The target is a fungal EF-hand protein, or possibly one domain of it: MSPTNQPTQEQLDEWKEAFSLYDKKGNSTVSSANLGDLLRGLGQNPTQAEVRELVKSVGGSDRQEVDIDFGTFLTILTRPDGFKPAGSSQEFIQGFQVFDKEGDGFISAGELRYVLTNLGEKLSDEEVDELLKEVEVGKDGRINYVDFVTLVLSN

The starting design is a 91-residue helical minibinder: SKKERVKSYVEAILEVKRFLAGDDPELRSLESFLEEAVRKLDEGDEEEALKLFVIAKAISDEKLKKSSDLREKMLLRYAMSRIVQIERELQ

The predicted pose of the binder on its target:
């Protein structure tokens, strides 16, 4: 059950602005080809199959784009279960299981440090030390999944 | 194939980034993690690729919490959504 049954005016204004970014014709419509991108940009996680069904519901297909007005888009956006709790703890925790080779709910702080210090715009070892101060690192050099997720998501 | 689908999701994130945010240097780290993850996937190291995608999702969420710009928020939400799809493919 989505908490967006009665959106605030601020939400509606934001949704209208987002819609307008995809209105390439300037006529207050968006192409059905962009429906999935727009839904995902507003925080939904439809599967490709779900997007296909939504496109069909407005008369489109993979081969036939149709123009969607804001009223129709708003109905799609606010559909039941459209805004699932996208950042649910369980779904994020499942992503981190790749770090948990032992399957016991802990990940290697050393492996995390390696990734953070060696890839992208790299953190220094001191910056990682600061990040890790807020979590309990066990005697075996491992930290709890939930503490890791909390650390990353809170900062 | 699985590899081709994952690479297409990464390409979609990068295309949406160009559309919404252009060449914003603050998003360079997100791009770097995604590009490195694809390189690991091409090397056959799916486990390492998955770790990089998970970190990219976490970076996106942290930046989203601090963002006040609609285009940036839309890009970051989009990236997170596509990375969830990637995680489903690789797990």
């Amino acid at each position: 059950m989505s908490p967006t049954n009665q959106p605030t005016q601020e939400q509606l204004d934001e949704w209208k602005e987002a819609f307008s970014l995809y209105d390439k014709k300037g006529n207050s419509t968006v192409s059905s080809a962009n429906l999935g991108d727009l839904l995902r940009g507003l925080g939904q996680n439809p599967t490709q199959a779900e997007v296909r069904e939504l496109v069909k519901s407005v008369g489109g297909s993979d081969r036939q784009e149709v123009d969607i007005d804001f009223g129709t888009f708003l109905t799609i956006l606010t559909r039941p279960d459209g805004f699932k709790p996208a950042g649910s703890s369980q779904e994020f925790i499942q992503g981190f299981q790749v770090f948990d080779k032992e399957g016991d709910g802990f990940i290697s702080a050393g492996e995390l440090r390696y990734v953070l210090t060696n890839l992208g715009e790299k953190l220094s070892d001191e910056e990682v030390d600061e990040l890790l101060k807020e979590v309990e690192v066990g005697k075996d050099g491992r930290i709890n999944y939930v503490d890791f997720v909390t650390l990353v998501l809170s900062n | 194939s699985k590899k081709e689908r994952v690479k297409s999701y990464v390409e979609a994130i990068l295309e949406v980034k160009r559309f919404l945010a252009g060449d914003d240097p603050e998003l360079r780290s997100l791009e770097s993690f995604l590009e490195e993850a694809v390189r690991k996937l091409d090397e056959g190291d799916e486990e390492e690729a998955l770790k990089l995608f998970v970190i990219a999702k976490a970076i996106s969420d942290e930046k989203l919490k601090k963002s006040s710009d609609l285009r940036e928020k839309m890009l970051l939400r989009y990236a997170m959504s596509r990375i969830v799809q990637i995680e489903r493919e690789l797990q």

Every structure and outcome here comes from computer prediction, with no laboratory measurement behind it.

The binder rests mainly on its third and fourth helices. In helix 3, L50, K51, V54, I55 and K57 cover a hydrophobic patch formed by the target's F92, F96, V98 and F99. In helix 4, L70, R71 and M74 lie against the target's A18 and L21, while K73 and R82 form salt bridges with the target's E14 and D37. Each round changes the binder and compares it with the baseline, the best design so far.

What happens when K73R and R82D are made together in helix 4?

Result: Predicted affinity is lower, and the starting design remains the baseline. R73 keeps the salt bridge to the target's E14. D82 trades a bridge to the target's D37 for one to its R40, removing a like-charge pairing but giving up packing on R40. The binder's M74 also loses the target's Y22. This round cannot separate the two changes.

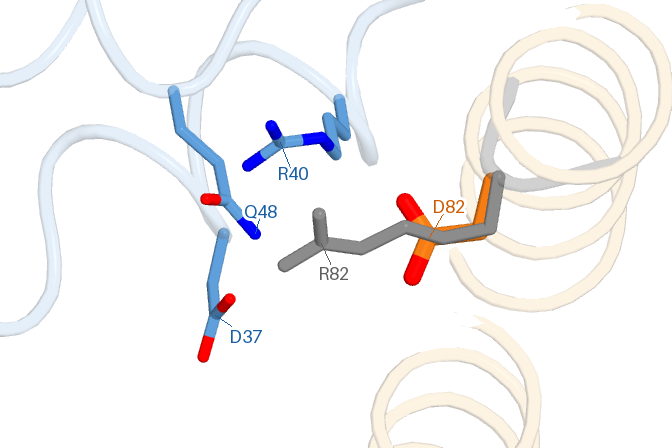
R82D beside the target's D37, R40 and Q48, with the old side chain gray, the new one orange and target residues blue. The close-ups each come from a single predicted structure, whose polar contacts are dashed; the text follows the consensus of the predictions, so the two can differ.

How does the design respond to L50I in helix 3 with R71M in helix 4?

Result: Predicted affinity is much lower, so both are dropped. In the baseline, L50 rests on the target's V98 and R71 on its L21. The variant cannot be placed on the target with confidence, leaving no reliable new contacts to examine. Branching near the backbone at 50 or the lost charge at 71 could be responsible.

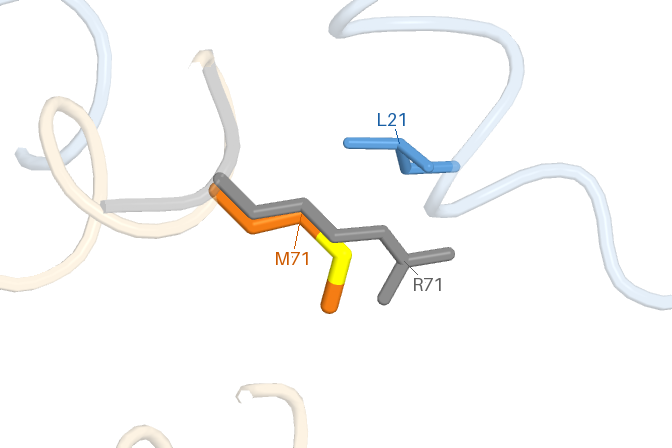
R71M near the target's L21, with the variant superimposed on the earlier design's pose.

What does D61Y do in helix 3?

Result: It gives higher predicted affinity and enters the baseline. The aspartate only grazes the target's L153, whereas tyrosine packs against it. An aromatic ring probably suits this nonpolar surface better than a short, charged side chain. The gain comes even though the binder's Y9 loses its hydrogen bond to the target's Q48.

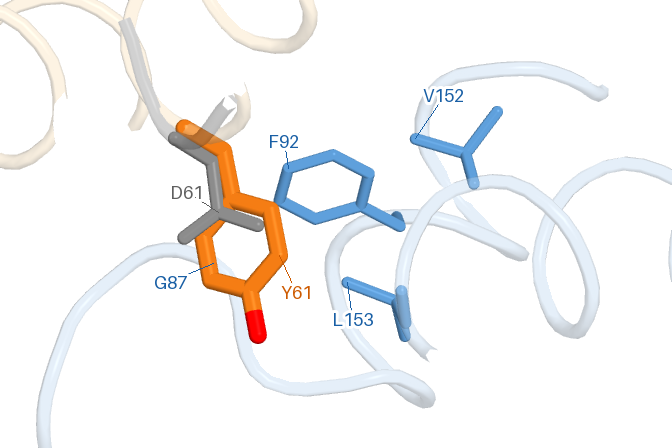
D61Y with the target's G87, F92, V152 and L153.

What comes of pairing Y78H with S81Y in helix 4?

Result: Predicted affinity is about the same, and neither is kept. Y78 hydrogen-bonds to the target's D37 and packs on D37 and R40, which the smaller histidine hardly reaches. S81 lies against the target's R40 and hydrogen-bonds to N45; Y81 packs on R40, N45 and P46 and bonds to R40 and the P46 backbone. Gains at one position may offset losses at the other.

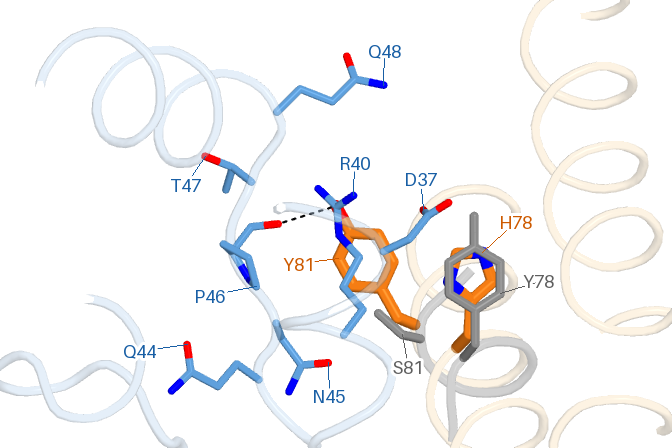
S81Y and Y78H among the target's D37, R40, N45, P46 and neighboring residues.

How does V16E in helix 1 fare alongside V84S in helix 4?

Result: Predicted affinity is higher, and both join the baseline. Each valine makes only glancing contact with the target. E16 now hydrogen-bonds to the target's Y22, despite sitting near the like-charged D37, and S84 hydrogen-bonds to the target's E91. The binder's M80 also packs on the target's F92. Side chains with polar groups may suit these surroundings better, though neither change can be credited alone.

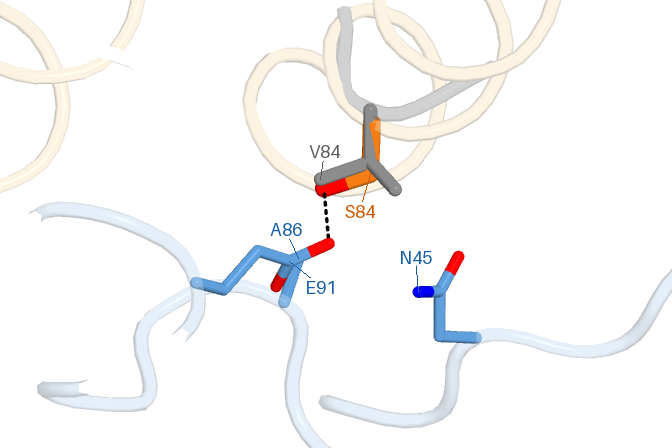
V84S next to the target's N45, A86 and E91.

What does K73R do on its own?

Result: Predicted affinity holds about level, so K73 stays. Lysine forms a salt bridge with the target's E14, while arginine only brushes E14 and G41, suggesting that the bridge is dispensable. Looking back, R82D becomes the likelier cause of the first round's decline, although the baseline has changed since then.

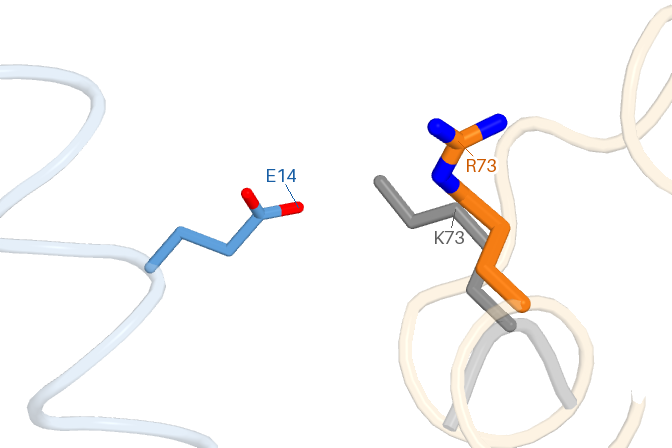
K73R and the target's E14.

What is the effect of L20I in helix 1 with Y61R in helix 3?

Result: The pair has far lower predicted affinity and is discarded. L20 lightly touches the target's L21 and Y22, and Y61 packs on its F92, V152 and L153. Neither replacement holds a consistent contact, and the binder's F19 and M80 lose their packing too. Putting a charge back on the hydrophobic patch at 61 is a plausible cause, but L20I may contribute.

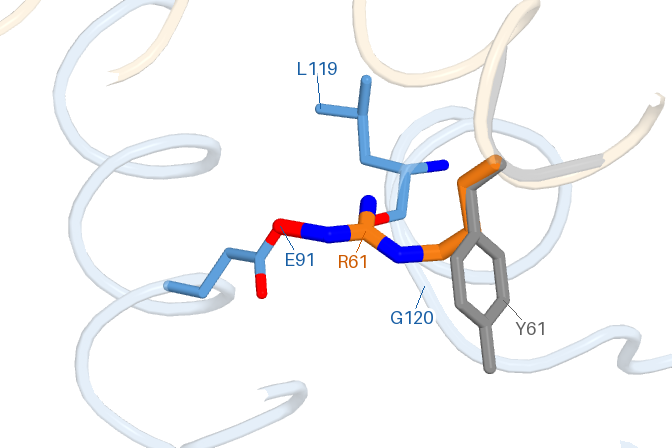
Y61R with the target's E91, L119 and G120, the old binder superimposed on the new pose.

How does S84Y in helix 4 compare with the baseline?

Result: There is little difference in predicted affinity, and S84 remains. Tyrosine packs on the target's E91 where serine hydrogen-bonds to it. The binder's M80 loses the target's F92, and its R88 loses a salt bridge to E91. The serine's hydrogen bond thus seems replaceable, perhaps because the ring's packing compensates.

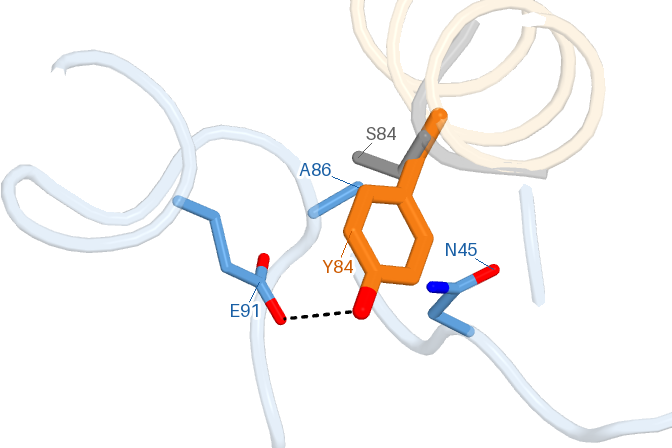
S84Y beside the target's N45, A86 and E91.

What follows from A58L in helix 3?

Result: Predicted affinity is higher, and L58 is carried forward. Alanine scarcely reaches the target's F92 and F96, while leucine packs on F92 and F148. The larger nonpolar side chain probably fills space between these aromatic rings, one helical turn from the binder's Y61. That appears to outweigh the loss of the salt bridge from the binder's R88 to the target's E91.

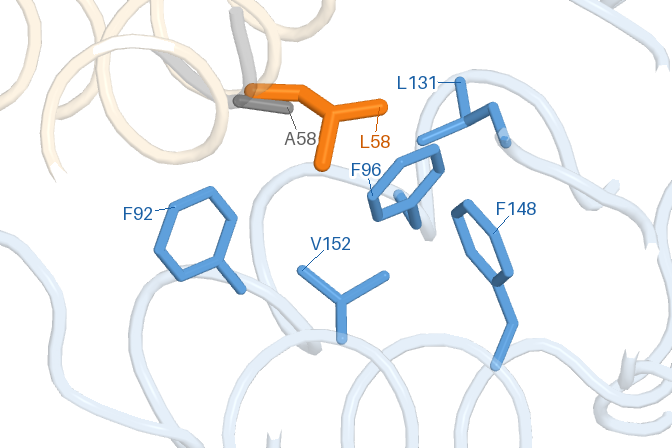
A58L among the target's F92, F96, L131, F148 and V152.

Where does E36D in helix 2 leave the design?

Result: Predicted affinity is essentially unchanged, so the baseline stands. E36 has no lasting contact with the target, and the shorter aspartate hydrogen-bonds to the backbone of the target's G120. A bond at this loop may gain little over bonding to water.

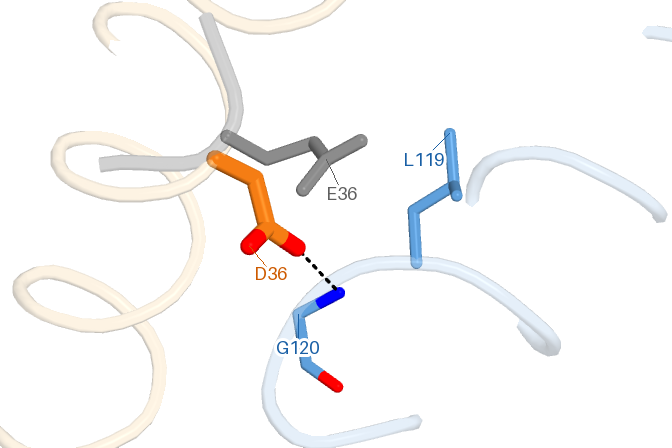
E36D near the target's L119 and G120.

How does K73R behave with L58 now in place?

Result: Predicted affinity is again similar, and lysine is retained. This time both side chains form the salt bridge with the target's E14, while the binder's R77 loses its packing on the target's L42. Either positive residue seems to serve here.

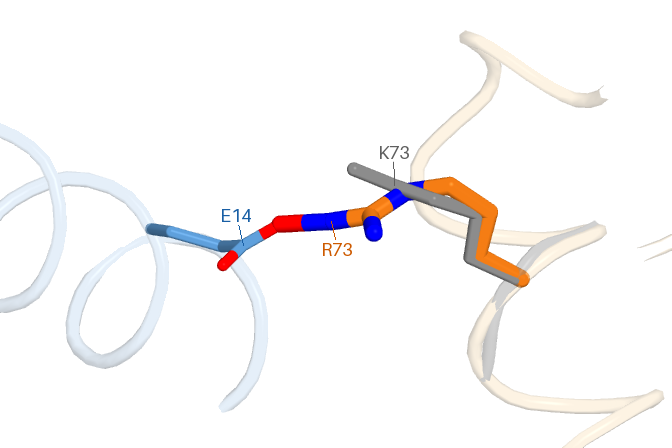
K73R alongside the target's E14.

What about K57R in helix 3?

Result: Predicted affinity barely moves, and the change is set aside. Both side chains hydrogen-bond to the backbone of the target's A86 and pack on its F92. Arginine replaces lysine's salt bridge to the target's E91 with packing and a backbone hydrogen bond. Each offers a long stem and a charged tip, which may explain the tie.

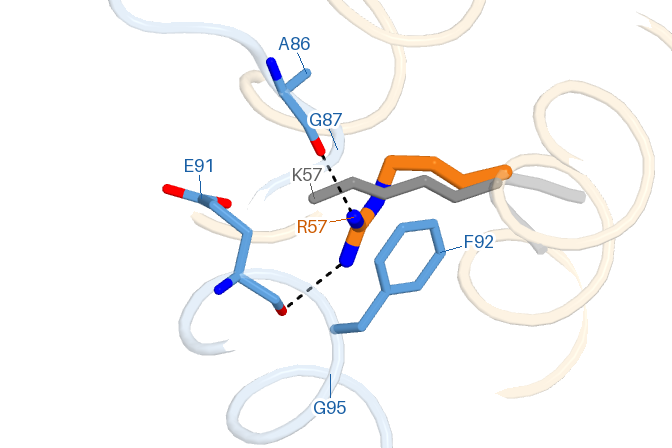
K57R with the target's A86, G87, E91, F92 and G95.

What does F19L do in helix 1?

Result: It leaves predicted affinity about where it was and is not adopted. Leucine packs on the target's Y22 as phenylalanine does, and the binder's E16 adds packing there. This contact apparently does not require an aromatic ring.

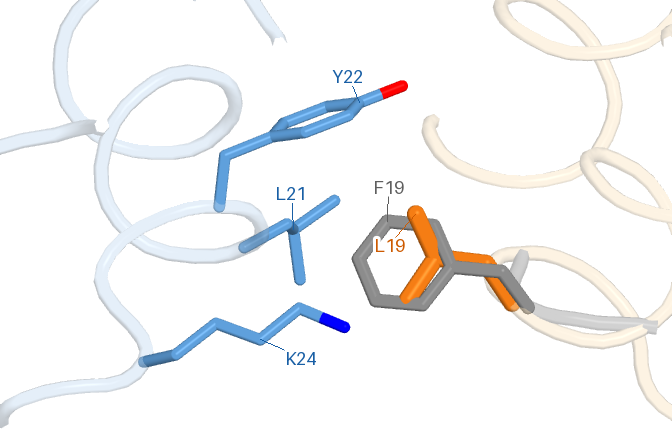
F19L beside the target's L21, Y22 and K24.

How does the design take F33Y in helix 2?

Result: Predicted affinity stays much the same, so F33 remains. Both rings pack on the target's V115 and L119, and tyrosine adds hydrogen bonds to the backbone of V115, L116 and L119. These may only repay the cost of taking the hydroxyl out of water.

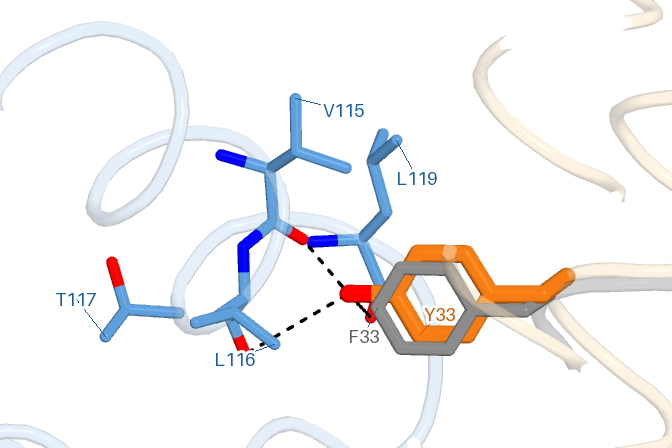
F33Y with the target's V115, L116, T117 and L119.

What happens with R28Q, also in helix 2?

Result: No clear shift in predicted affinity appears, and R28 stays. Arginine rests against the target's E121, whereas the shorter, neutral glutamine finds no regular partner. This contact probably contributes little.

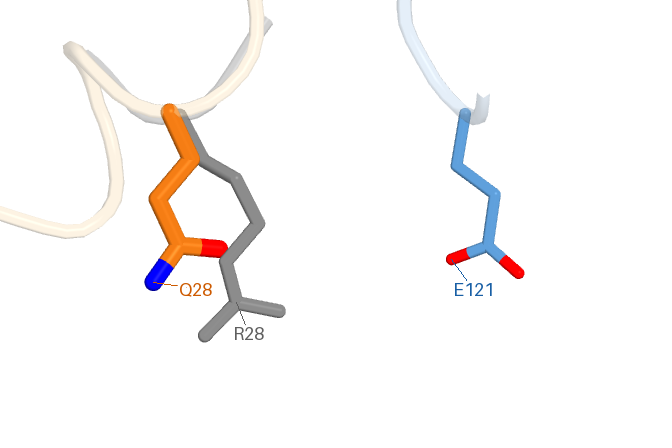
R28Q and the target's E121.

What does E62K in helix 3 do together with K73R?

Result: Predicted affinity is comparable, and neither change is taken up. E62 only skims the target's L131 and V152, while K62 packs on both. R73 loses the salt bridge to the target's E14, and the binder's I55 and K65 lose contacts with the target's V115 and V152, respectively. The new packing may be balanced by these losses.

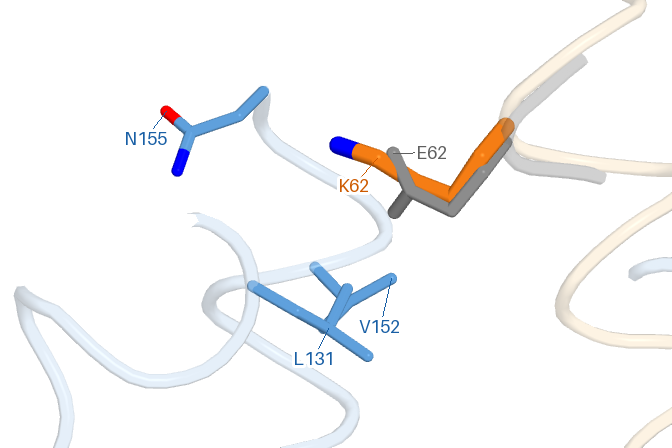
E62K near the target's L131, V152 and N155.

The best design overall carries V16E, A58L, D61Y and V84S. Its predicted affinity is far higher than the starting design's, and its interface is modelled with confidence.

Its sequence is: SKKERVKSYVEAILEEKRFLAGDDPELRSLESFLEEAVRKLDEGDEEEALKLFVIAKLISYEKLKKSSDLREKMLLRYAMSRISQIERELQ

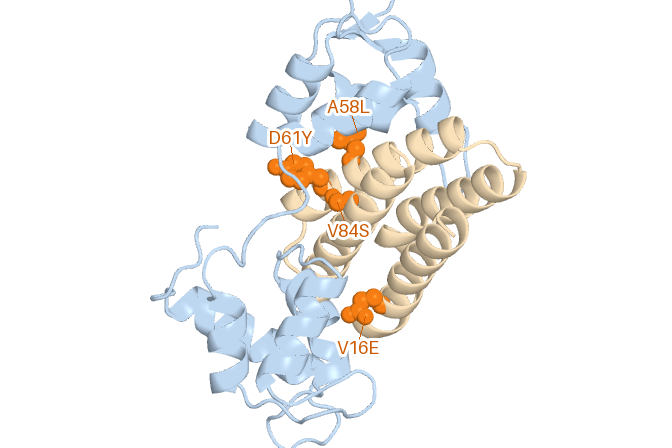
The final complex, with the target pale blue, the binder pale orange and side chains that differ from the start as orange spheres.

What does this target want from a binder?

The predictions chiefly favor filling the hydrophobic surface around the target's F92, F148, V152 and L153. A leucine at binder position 58 and a tyrosine at 61 each raise predicted affinity as single changes. Further along helix 3, nonpolar L50, V54 and I55 cover the target's V98, F96 and F99, and K51 pairs with its E111.

Helix 4 supplies the other main surface. L70, R71 and M74 cover the target's A18 and L21, while Y78, S81 and R82 offer polar partners to its D37, R40 and N45. The predictions favor E16 and S84 as a pair, with tyrosine also tolerated at 84. Lysine or arginine serves at 57 and 73, and phenylalanine or leucine at 19. Extra hydrogen bonds from 33 or 36 bring no clear predicted gain.

The predictions argue against a charged residue at 61 and against combining L50I with R71M. They also caution against an acid at 82, although that change, like Y61R, is seen only as half of a pair.